# Reading a Helical Interface on a UTRA Domain, One Substitution at a Time

The target is a UTRA domain-containing protein from Geodermatophilaceae. The binder is an 85-residue minibinder with three helices.

Target sequence: MEIEYLDRGARDAATPPGVRPPDWSHAEVSRLRLVVQCIRAGRIPSDVLSLRSLRLRTDPDDPGRVRTELSYDRTLTLAFKADSSPITAMLDIAPTRTDSGR

Starting binder sequence: MSLEDAELYFATGGLLFAKNPRLFEAYKEELIRALRENKDEIPEIMKEGLKQFKELAKEDGIDPEEMAKKFKEVMKEEIEKILKQ

Here is the predicted structure of the unmutated complex.
């Protein structure tokens, strides 16, 4: 699938030459790149969503999005543009919520 | 690319090999490129990449040791081709 990056730091870290943003940890970048590599290999959203080790879960605030924590501080979110060919994943970064049960 | 990135490509390849062989075949060219760019570190890439793969495999309910062995055997042919170049 194609990826539309809504976060510049994520785009820079995930696209060649691969620049780590100064405020991101190595662990955050490695986790981002794992998810991105799986999205690029996938043709449809279920190809990625079925990979349990990615820990993609429905966003409780937006049922049209899925999310996975990169760290205590940062969360990766995905929304899929099903009307595009190839399907495009919209990738964004948000602060990790500490108060929610989901 | 960095050594750490090549290790991640190897671990991701293992996850796709185990969960969806069709996606692994599409991904394999990126993994081969990463190994080719890091020929001298292939033993370390495999060692660390398989270690990372085993952790991912546990989360996906896959036998980490059996699947790591199968993935290593599949990649052995591709690695031999790279080393001949």

All the structures here are computer predictions, and each effect is judged from the predicted binding interface, not from an experiment.

## The site

The target offers a mostly helical surface. Leu34, Cys38, Ala41 and Leu51 supply nonpolar patches; Ser30, Gln37, Ser50 and Ser53 are polar; Arg33, Arg52 and Arg55 bring positive charge, and Asp47 negative.

In the starting model, binder helix 1 lays Leu8, Tyr9, Thr12 and Lys19 along this surface, and Asp5 pairs with target Arg33. Helix 2 contributes Arg22, Leu23 and Tyr27. Helix 3 places Leu56, Glu59 and Asp60 near target Ser53 and its neighbors.

Each variant below carries one substitution on the incumbent, the best design so far. A variant predicted to bind better becomes the new incumbent.

## Thr12→Trp

Tell me what Thr12→Trp, in the middle of binder helix 1, does to affinity for the target.

Result: Lowers it, by a large predicted margin; the starting design remains the incumbent. Thr12 touches target Leu34 and Gln37 and hydrogen-bonds to Gln37. With Trp12, the model no longer settles on a reliable complex. Probably the much larger side chain is too bulky for a spot that a small one fills.

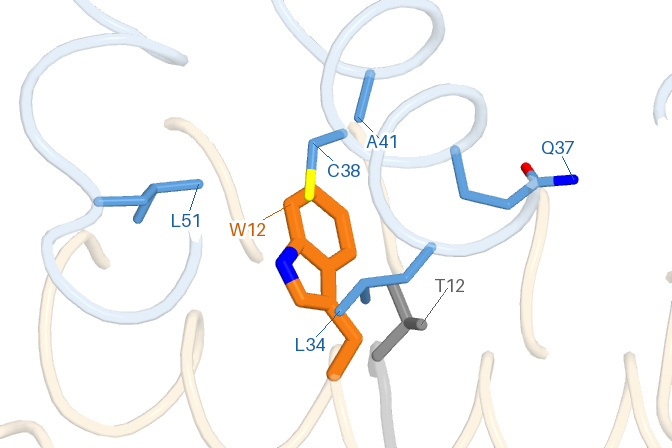
Close-up of Thr12→Trp near target Leu34, Gln37, Cys38, Ala41 and Leu51, with the old side chain gray, the new one orange and target residues blue. Only one of the repeated predictions is pictured each time, with dashes for its possible hydrogen bonds; the text counts only contacts that most of the models share.

## Asp60→Tyr

Does Asp60→Tyr, on binder helix 3, confer improved recognition of the target?

Result: No, recognition is predicted to worsen greatly, and the incumbent stands. Asp60 hydrogen-bonds to Ser53 and to the backbone of Arg52 and Ser53 on the target. The Tyr60 variant yields no trustworthy pose. A likely reason is that tyrosine lacks the negative charge that suits this arginine-rich stretch.

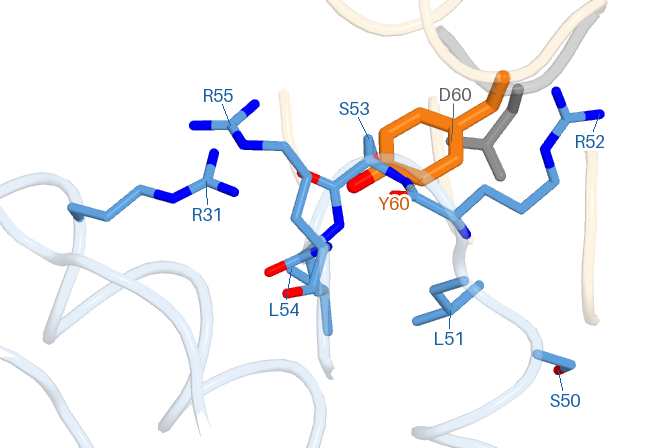
Asp60→Tyr, laid onto the earlier design's pose, near target Arg52, Ser53 and Arg55.

## Leu16→Thr

What is the expected affinity change for the Leu16→Thr variant, altered on binder helix 1?

Result: A decrease, and a large one; the incumbent is unchanged. Leu16 makes only light contact with target Cys38, Ala41 and Leu51, yet with Thr16 the predicted complex loses its definition. Swapping a nonpolar side chain for a smaller, more polar one plausibly weakens this largely nonpolar region, though such slight contacts don't fully account for so large a drop.

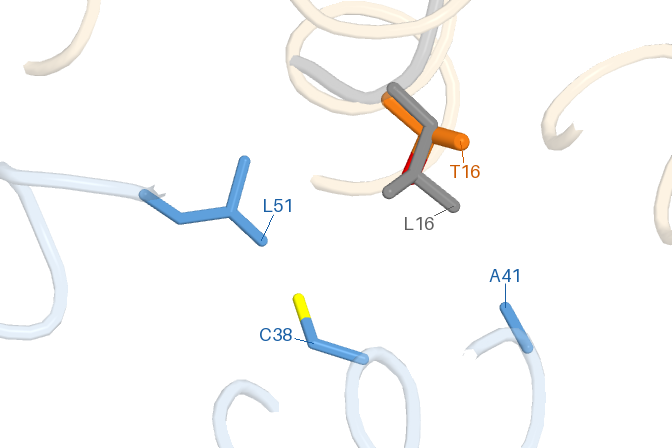
Leu16→Thr, laid onto the earlier design's pose, near target Cys38, Ala41 and Leu51.

## Tyr9→Ala

I only have budget for variants that improve binding. Does Tyr9→Ala, on binder helix 1, qualify?

Result: It doesn't; predicted binding is about flat, so the incumbent keeps Tyr9. Tyr9 rests against target Gln37, while Ala9 scarcely reaches it. Most of the contact goes, with little predicted cost, which suggests that the tyrosine ring contributes little here.

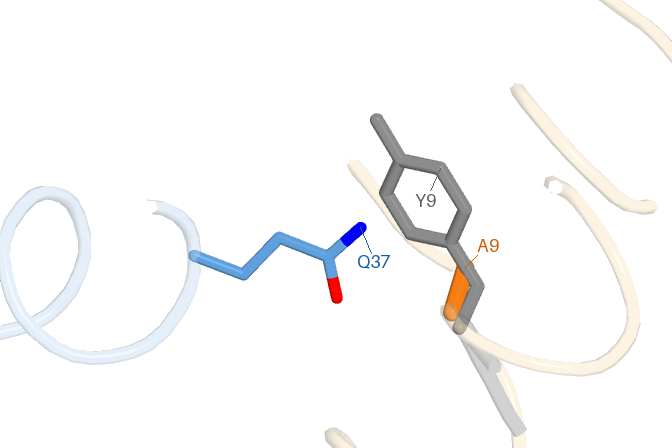
Close-up of Tyr9→Ala beside target Gln37.

## Leu56→Glu

What's the likely effect of Leu56→Glu, on binder helix 3?

Result: Likely a loss in binding, and a large one; the incumbent holds. Leu56 sits against target Leu34 and Ser53. With Glu56, no dependable arrangement of the two proteins emerges. The probable problem is a charged side chain replacing a nonpolar one beside Leu34.

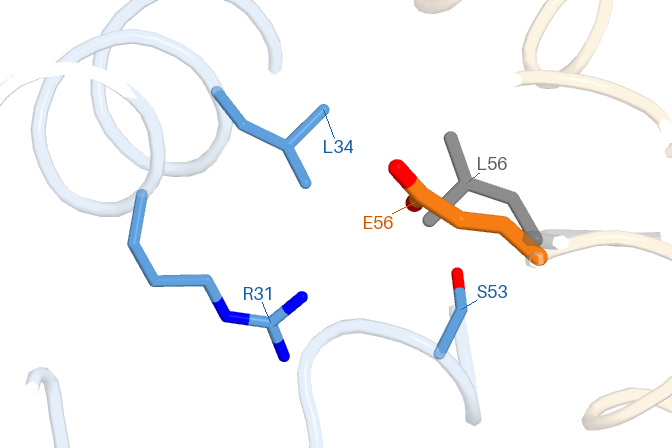
Leu56→Glu, laid onto the earlier design's pose, near target Arg31, Leu34 and Ser53.

## Lys19→Tyr

Would the Lys19→Tyr variant, changed near the end of binder helix 1, bind the target weaker than the incumbent, or stronger?

Result: Weaker, most likely, by a plain margin; Lys19 stays. Both side chains lie against target Leu51. With Tyr19, binder Leu15 gains contact with Leu34 and Leu16 with Leu51, but Leu56 and Glu59 lose their packing on Ser53, and Asp60 loses its hydrogen bond to the Arg52 backbone. The larger ring may disturb helix 3's contacts, which would fit this mixed picture.

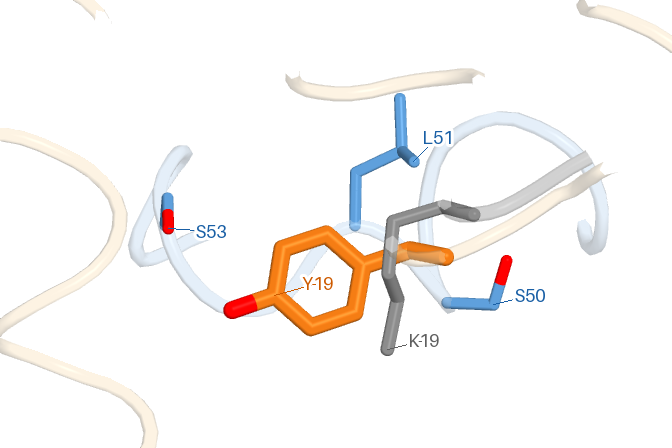
Close-up of Lys19→Tyr near target Ser50, Leu51 and Ser53.

## Tyr27→Leu

Tell me what Tyr27→Leu, on binder helix 2, does to affinity for the target.

Result: Raises it, by a large predicted margin, so the variant becomes the incumbent. Tyr27 hydrogen-bonds to target Gln37 and packs on Gln37 and Ala41. Leu27 gives up the hydrogen bond and only grazes Gln37, while neighboring Ala26 now packs on Ala41. A smaller, nonpolar side chain may let helix 2 sit better against Ala41, but the count of direct contacts alone would not foretell this gain.

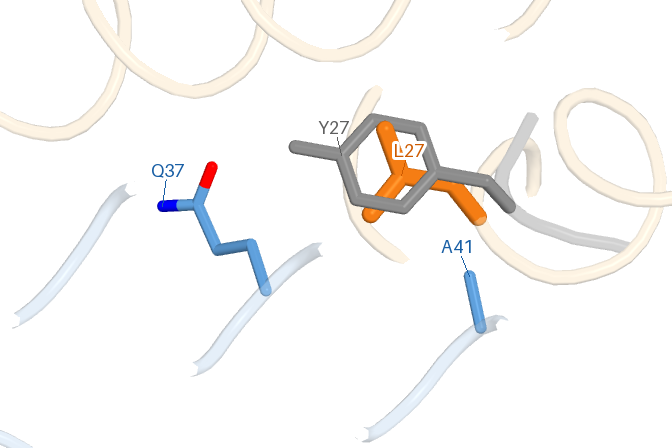
Close-up of Tyr27→Leu near target Gln37 and Ala41.

## Asp60→Glu

Does Asp60→Glu, made on the incumbent with Leu27, confer improved recognition of the target?

Result: Yes, recognition is predicted to improve plainly, and Glu60 is carried forward. Like Asp60, Glu60 hydrogen-bonds to target Ser53 and to the backbone of Arg52 and Ser53. It also packs on Leu51. The likely advantage is reach: glutamate keeps the negative charge but is longer.

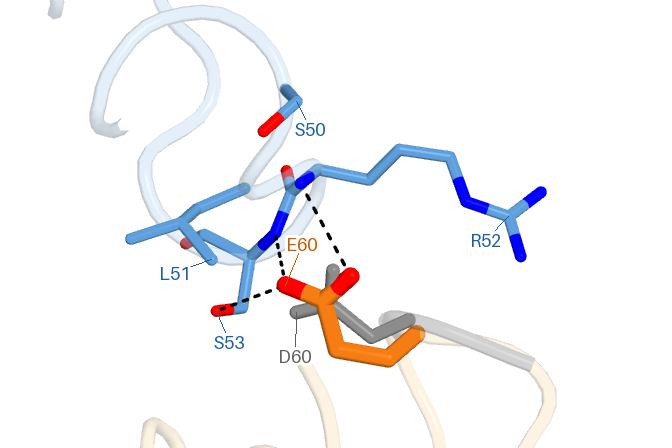
Close-up of Asp60→Glu near target Ser50, Leu51, Arg52 and Ser53.

## Tyr9→Thr

What is the expected affinity change for the Tyr9→Thr variant, back on helix 1?

Result: None to speak of; the incumbent stays. Tyr9 packs on target Gln37, whereas Thr9 hydrogen-bonds to it. Nearby, binder Leu8 loses its packing on Leu34 and Gln37. The new polar contact may offset those losses.

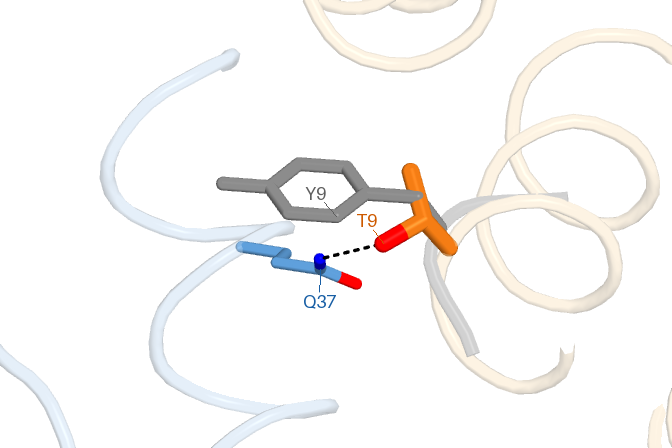
Close-up of Tyr9→Thr beside target Gln37.

## Leu27→Thr

I only have budget for variants that improve binding. Does Leu27→Thr, on helix 2, qualify?

Result: It doesn't; predicted binding goes down plainly, and Leu27 remains. Leu27 lightly touches target Gln37 and Ala41; Thr27 packs on Ala41, so direct contact is not what is missing. Elsewhere, Glu60 loses a hydrogen bond from its own backbone to Arg52. Threonine's polarity may suit this position less well than leucine's purely nonpolar side chain.

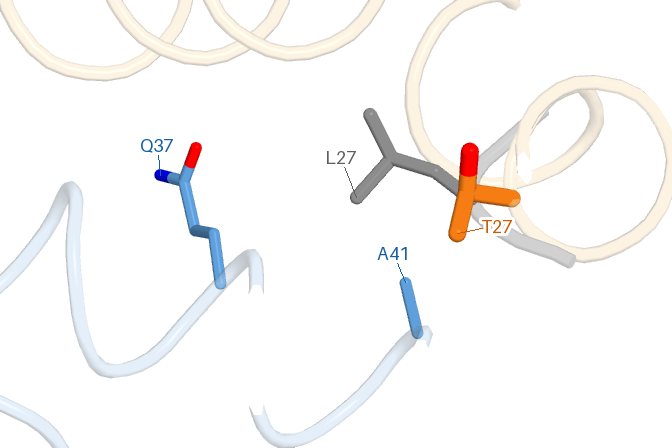
Close-up of Leu27→Thr near target Gln37 and Ala41.

## Ala26→Leu

What's the likely effect of Ala26→Leu, next door on helix 2?

Result: Likely a loss in binding, and a large one; the incumbent keeps Ala26. Ala26 packs on target Ala41, but the bigger Leu26 barely meets it. Leu23 gains contact with Gly42, and Glu60's backbone hydrogen bond to Arg52 disappears. Crowding is the probable cause: a small residue fits close to Ala41 where a larger one may not.

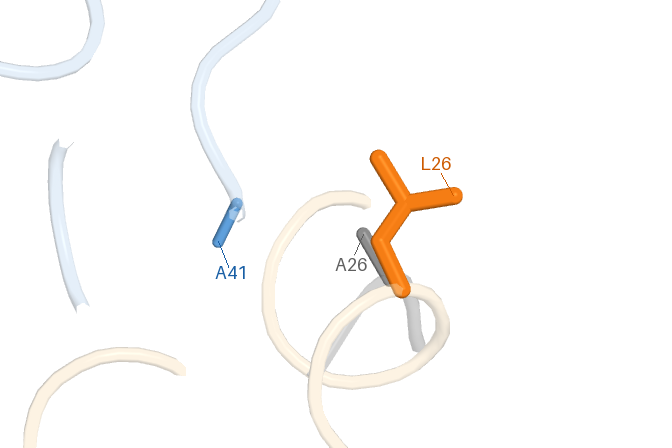
Close-up of Ala26→Leu beside target Ala41.

## Leu23→Met

Would the Leu23→Met variant, changed on helix 2, bind the target weaker than the incumbent, or stronger?

Result: Stronger, most likely, by a plain margin, and Met23 joins the incumbent. Leu23 packs on target Ala41 and Asp47; Met23 keeps both and adds Cys38 and Gly42. A longer, flexible nonpolar side chain plausibly covers more of this surface. Glu60's backbone hydrogen bond to Arg52 is lost here too, so that contact seems dispensable.

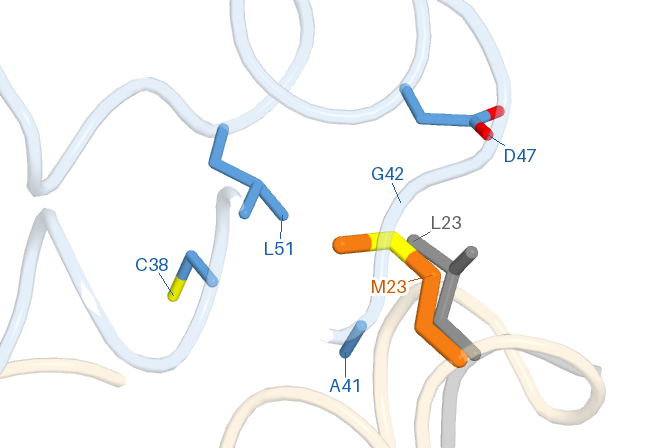
Close-up of Leu23→Met near target Cys38, Ala41, Gly42, Asp47 and Leu51.

## Tyr9→His

Tell me what Tyr9→His, on helix 1, does to affinity for the target.

Result: Leaves it about unchanged, by prediction, so Tyr9 stays in the incumbent. His9 keeps the packing on target Gln37 and adds a hydrogen bond to it, while binder Glu30 forms a salt bridge with Arg40. Even these extra contacts bring no clear gain, and the contacts don't say why.

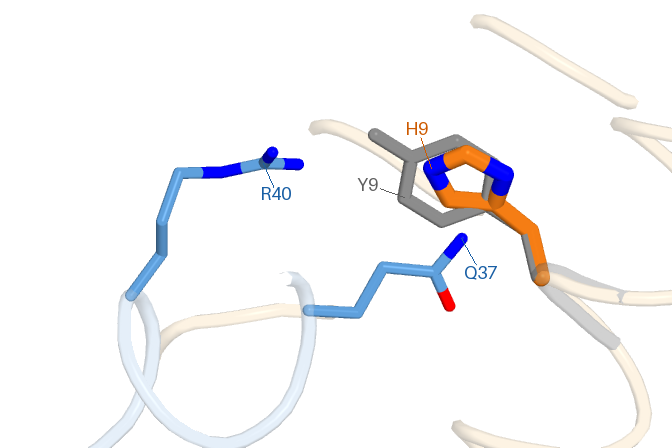
Close-up of Tyr9→His near target Gln37 and Arg40.

## Leu56→Arg

Does Leu56→Arg, on helix 3, confer improved recognition of the target?

Result: No, recognition is predicted to worsen greatly; the incumbent is unchanged. Leu56's packing on target Leu34 and Ser53 has no reliable replacement, because the Arg56 complex is not confidently modeled. Here too, a charged side chain probably makes a poor substitute for a nonpolar one.

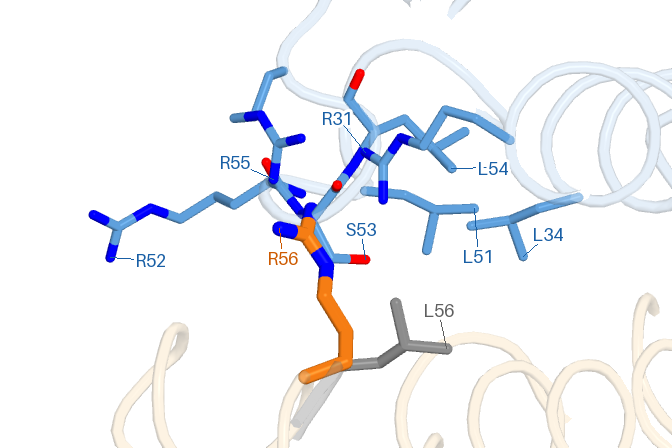
Leu56→Arg, laid onto the earlier design's pose, near target Leu34, Arg52, Ser53 and Arg55.

## Leu56→Gln

What is the expected affinity change for the Leu56→Gln variant, which is polar but uncharged?

Result: A decrease, again large, and Leu56 stays. Gln56 hydrogen-bonds to the backbone of target Ser50 and Arg52 and packs on Arg52, but the whole binder shifts. Asp5 trades its salt bridge with Arg33 for one with Arg31, and Leu8 leaves Ser30 and Arg33 for Ser53. Losing the nonpolar contact with Leu34 probably matters more than gaining polar ones.

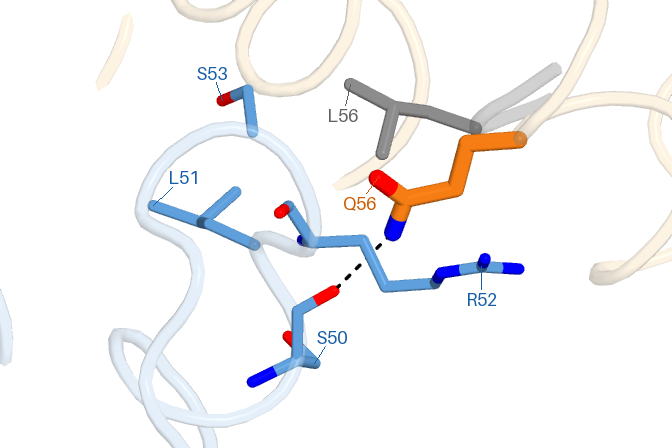
Leu56→Gln, with the old binder laid onto the new pose, near target Ser50, Leu51, Arg52 and Ser53.

## Asn20→Leu

I only have budget for variants that improve binding. Does Asn20→Leu, in the loop between helices 1 and 2, qualify?

Result: It doesn't; predicted binding goes down plainly, and Asn20 is retained. Asn20 hardly meets target Asp47, whereas Leu20 packs on Asp47 and Leu51, and Leu15 also reaches Leu51. More contact accompanies a worse prediction; perhaps a nonpolar side chain is poorly matched to charged Asp47.

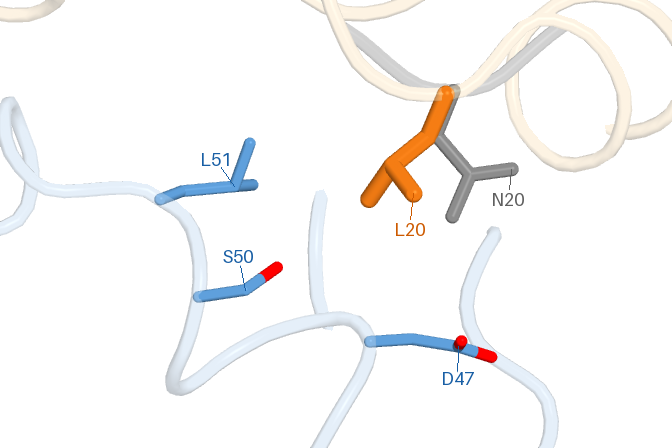
Close-up of Asn20→Leu near target Asp47, Ser50 and Leu51.

## Leu8→Tyr

What's the likely effect of Leu8→Tyr, near the start of helix 1?

Result: Likely a loss in binding, and a large one; the incumbent keeps Leu8. Leu8 packs on target Ser30, Arg33, Leu34 and Gln37. Tyr8 keeps only Ser30 among these, adding hydrogen bonds to Ser30 and His26, while Glu4 comes to pack on His26. The bulkier, more polar side chain likely gives up too much nonpolar contact around Leu34.

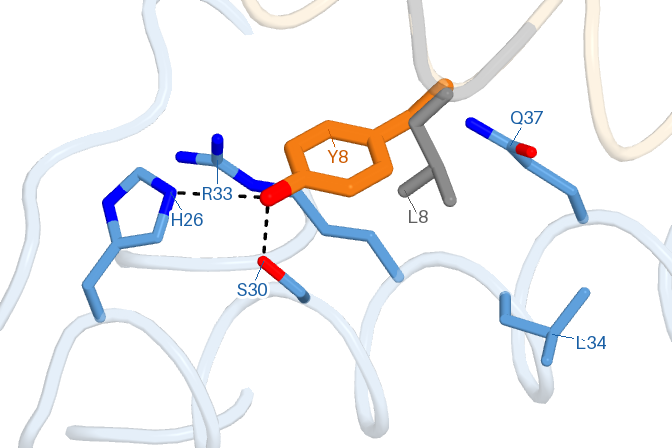
Close-up of Leu8→Tyr near target His26, Ser30, Arg33, Leu34 and Gln37.

## The final design

The last incumbent is the best overall, with a large predicted improvement over the start. It carries Tyr27→Leu, Asp60→Glu and Leu23→Met.

Final binder sequence: MSLEDAELYFATGGLLFAKNPRMFEALKEELIRALRENKDEIPEIMKEGLKQFKELAKEEGIDPEEMAKKFKEVMKEEIEKILKQ

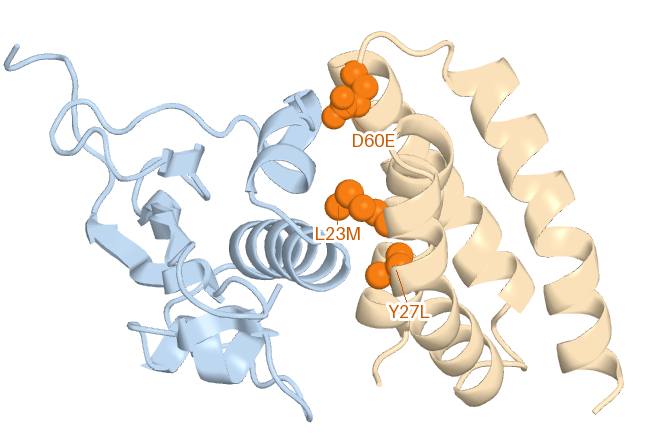
The whole final complex, with the target pale blue, the binder pale orange and the side chains that differ from the start shown as orange spheres.

## What this target wants from a binder

The predictions favor nonpolar side chains at binder positions 8 and 56, around target Leu34. Glu, Arg and Gln all fail at 56, and Tyr fails at 8. Position 16 also favors Leu over Thr, despite its light contacts.

On helix 2, they favor Leu at 27 over both Tyr and Thr, a small Ala at 26 against target Ala41, and a flexible Met at 23. At position 60, an acidic side chain suits Arg52 and Ser53, with Glu preferred to Asp and Tyr strongly disfavored.

Position 12 favors Thr over bulky Trp, position 19 Lys over Tyr, and position 20 Asn over Leu; each rests on a single variant. Position 9 is tolerant: Ala, Thr and His all perform about as well as Tyr.

The predictions advise against polar or charged groups beside Leu34 and extra bulk against Ala41. They also caution against counting contacts: Leu27 gains with fewer of its own, while Leu20 loses with more.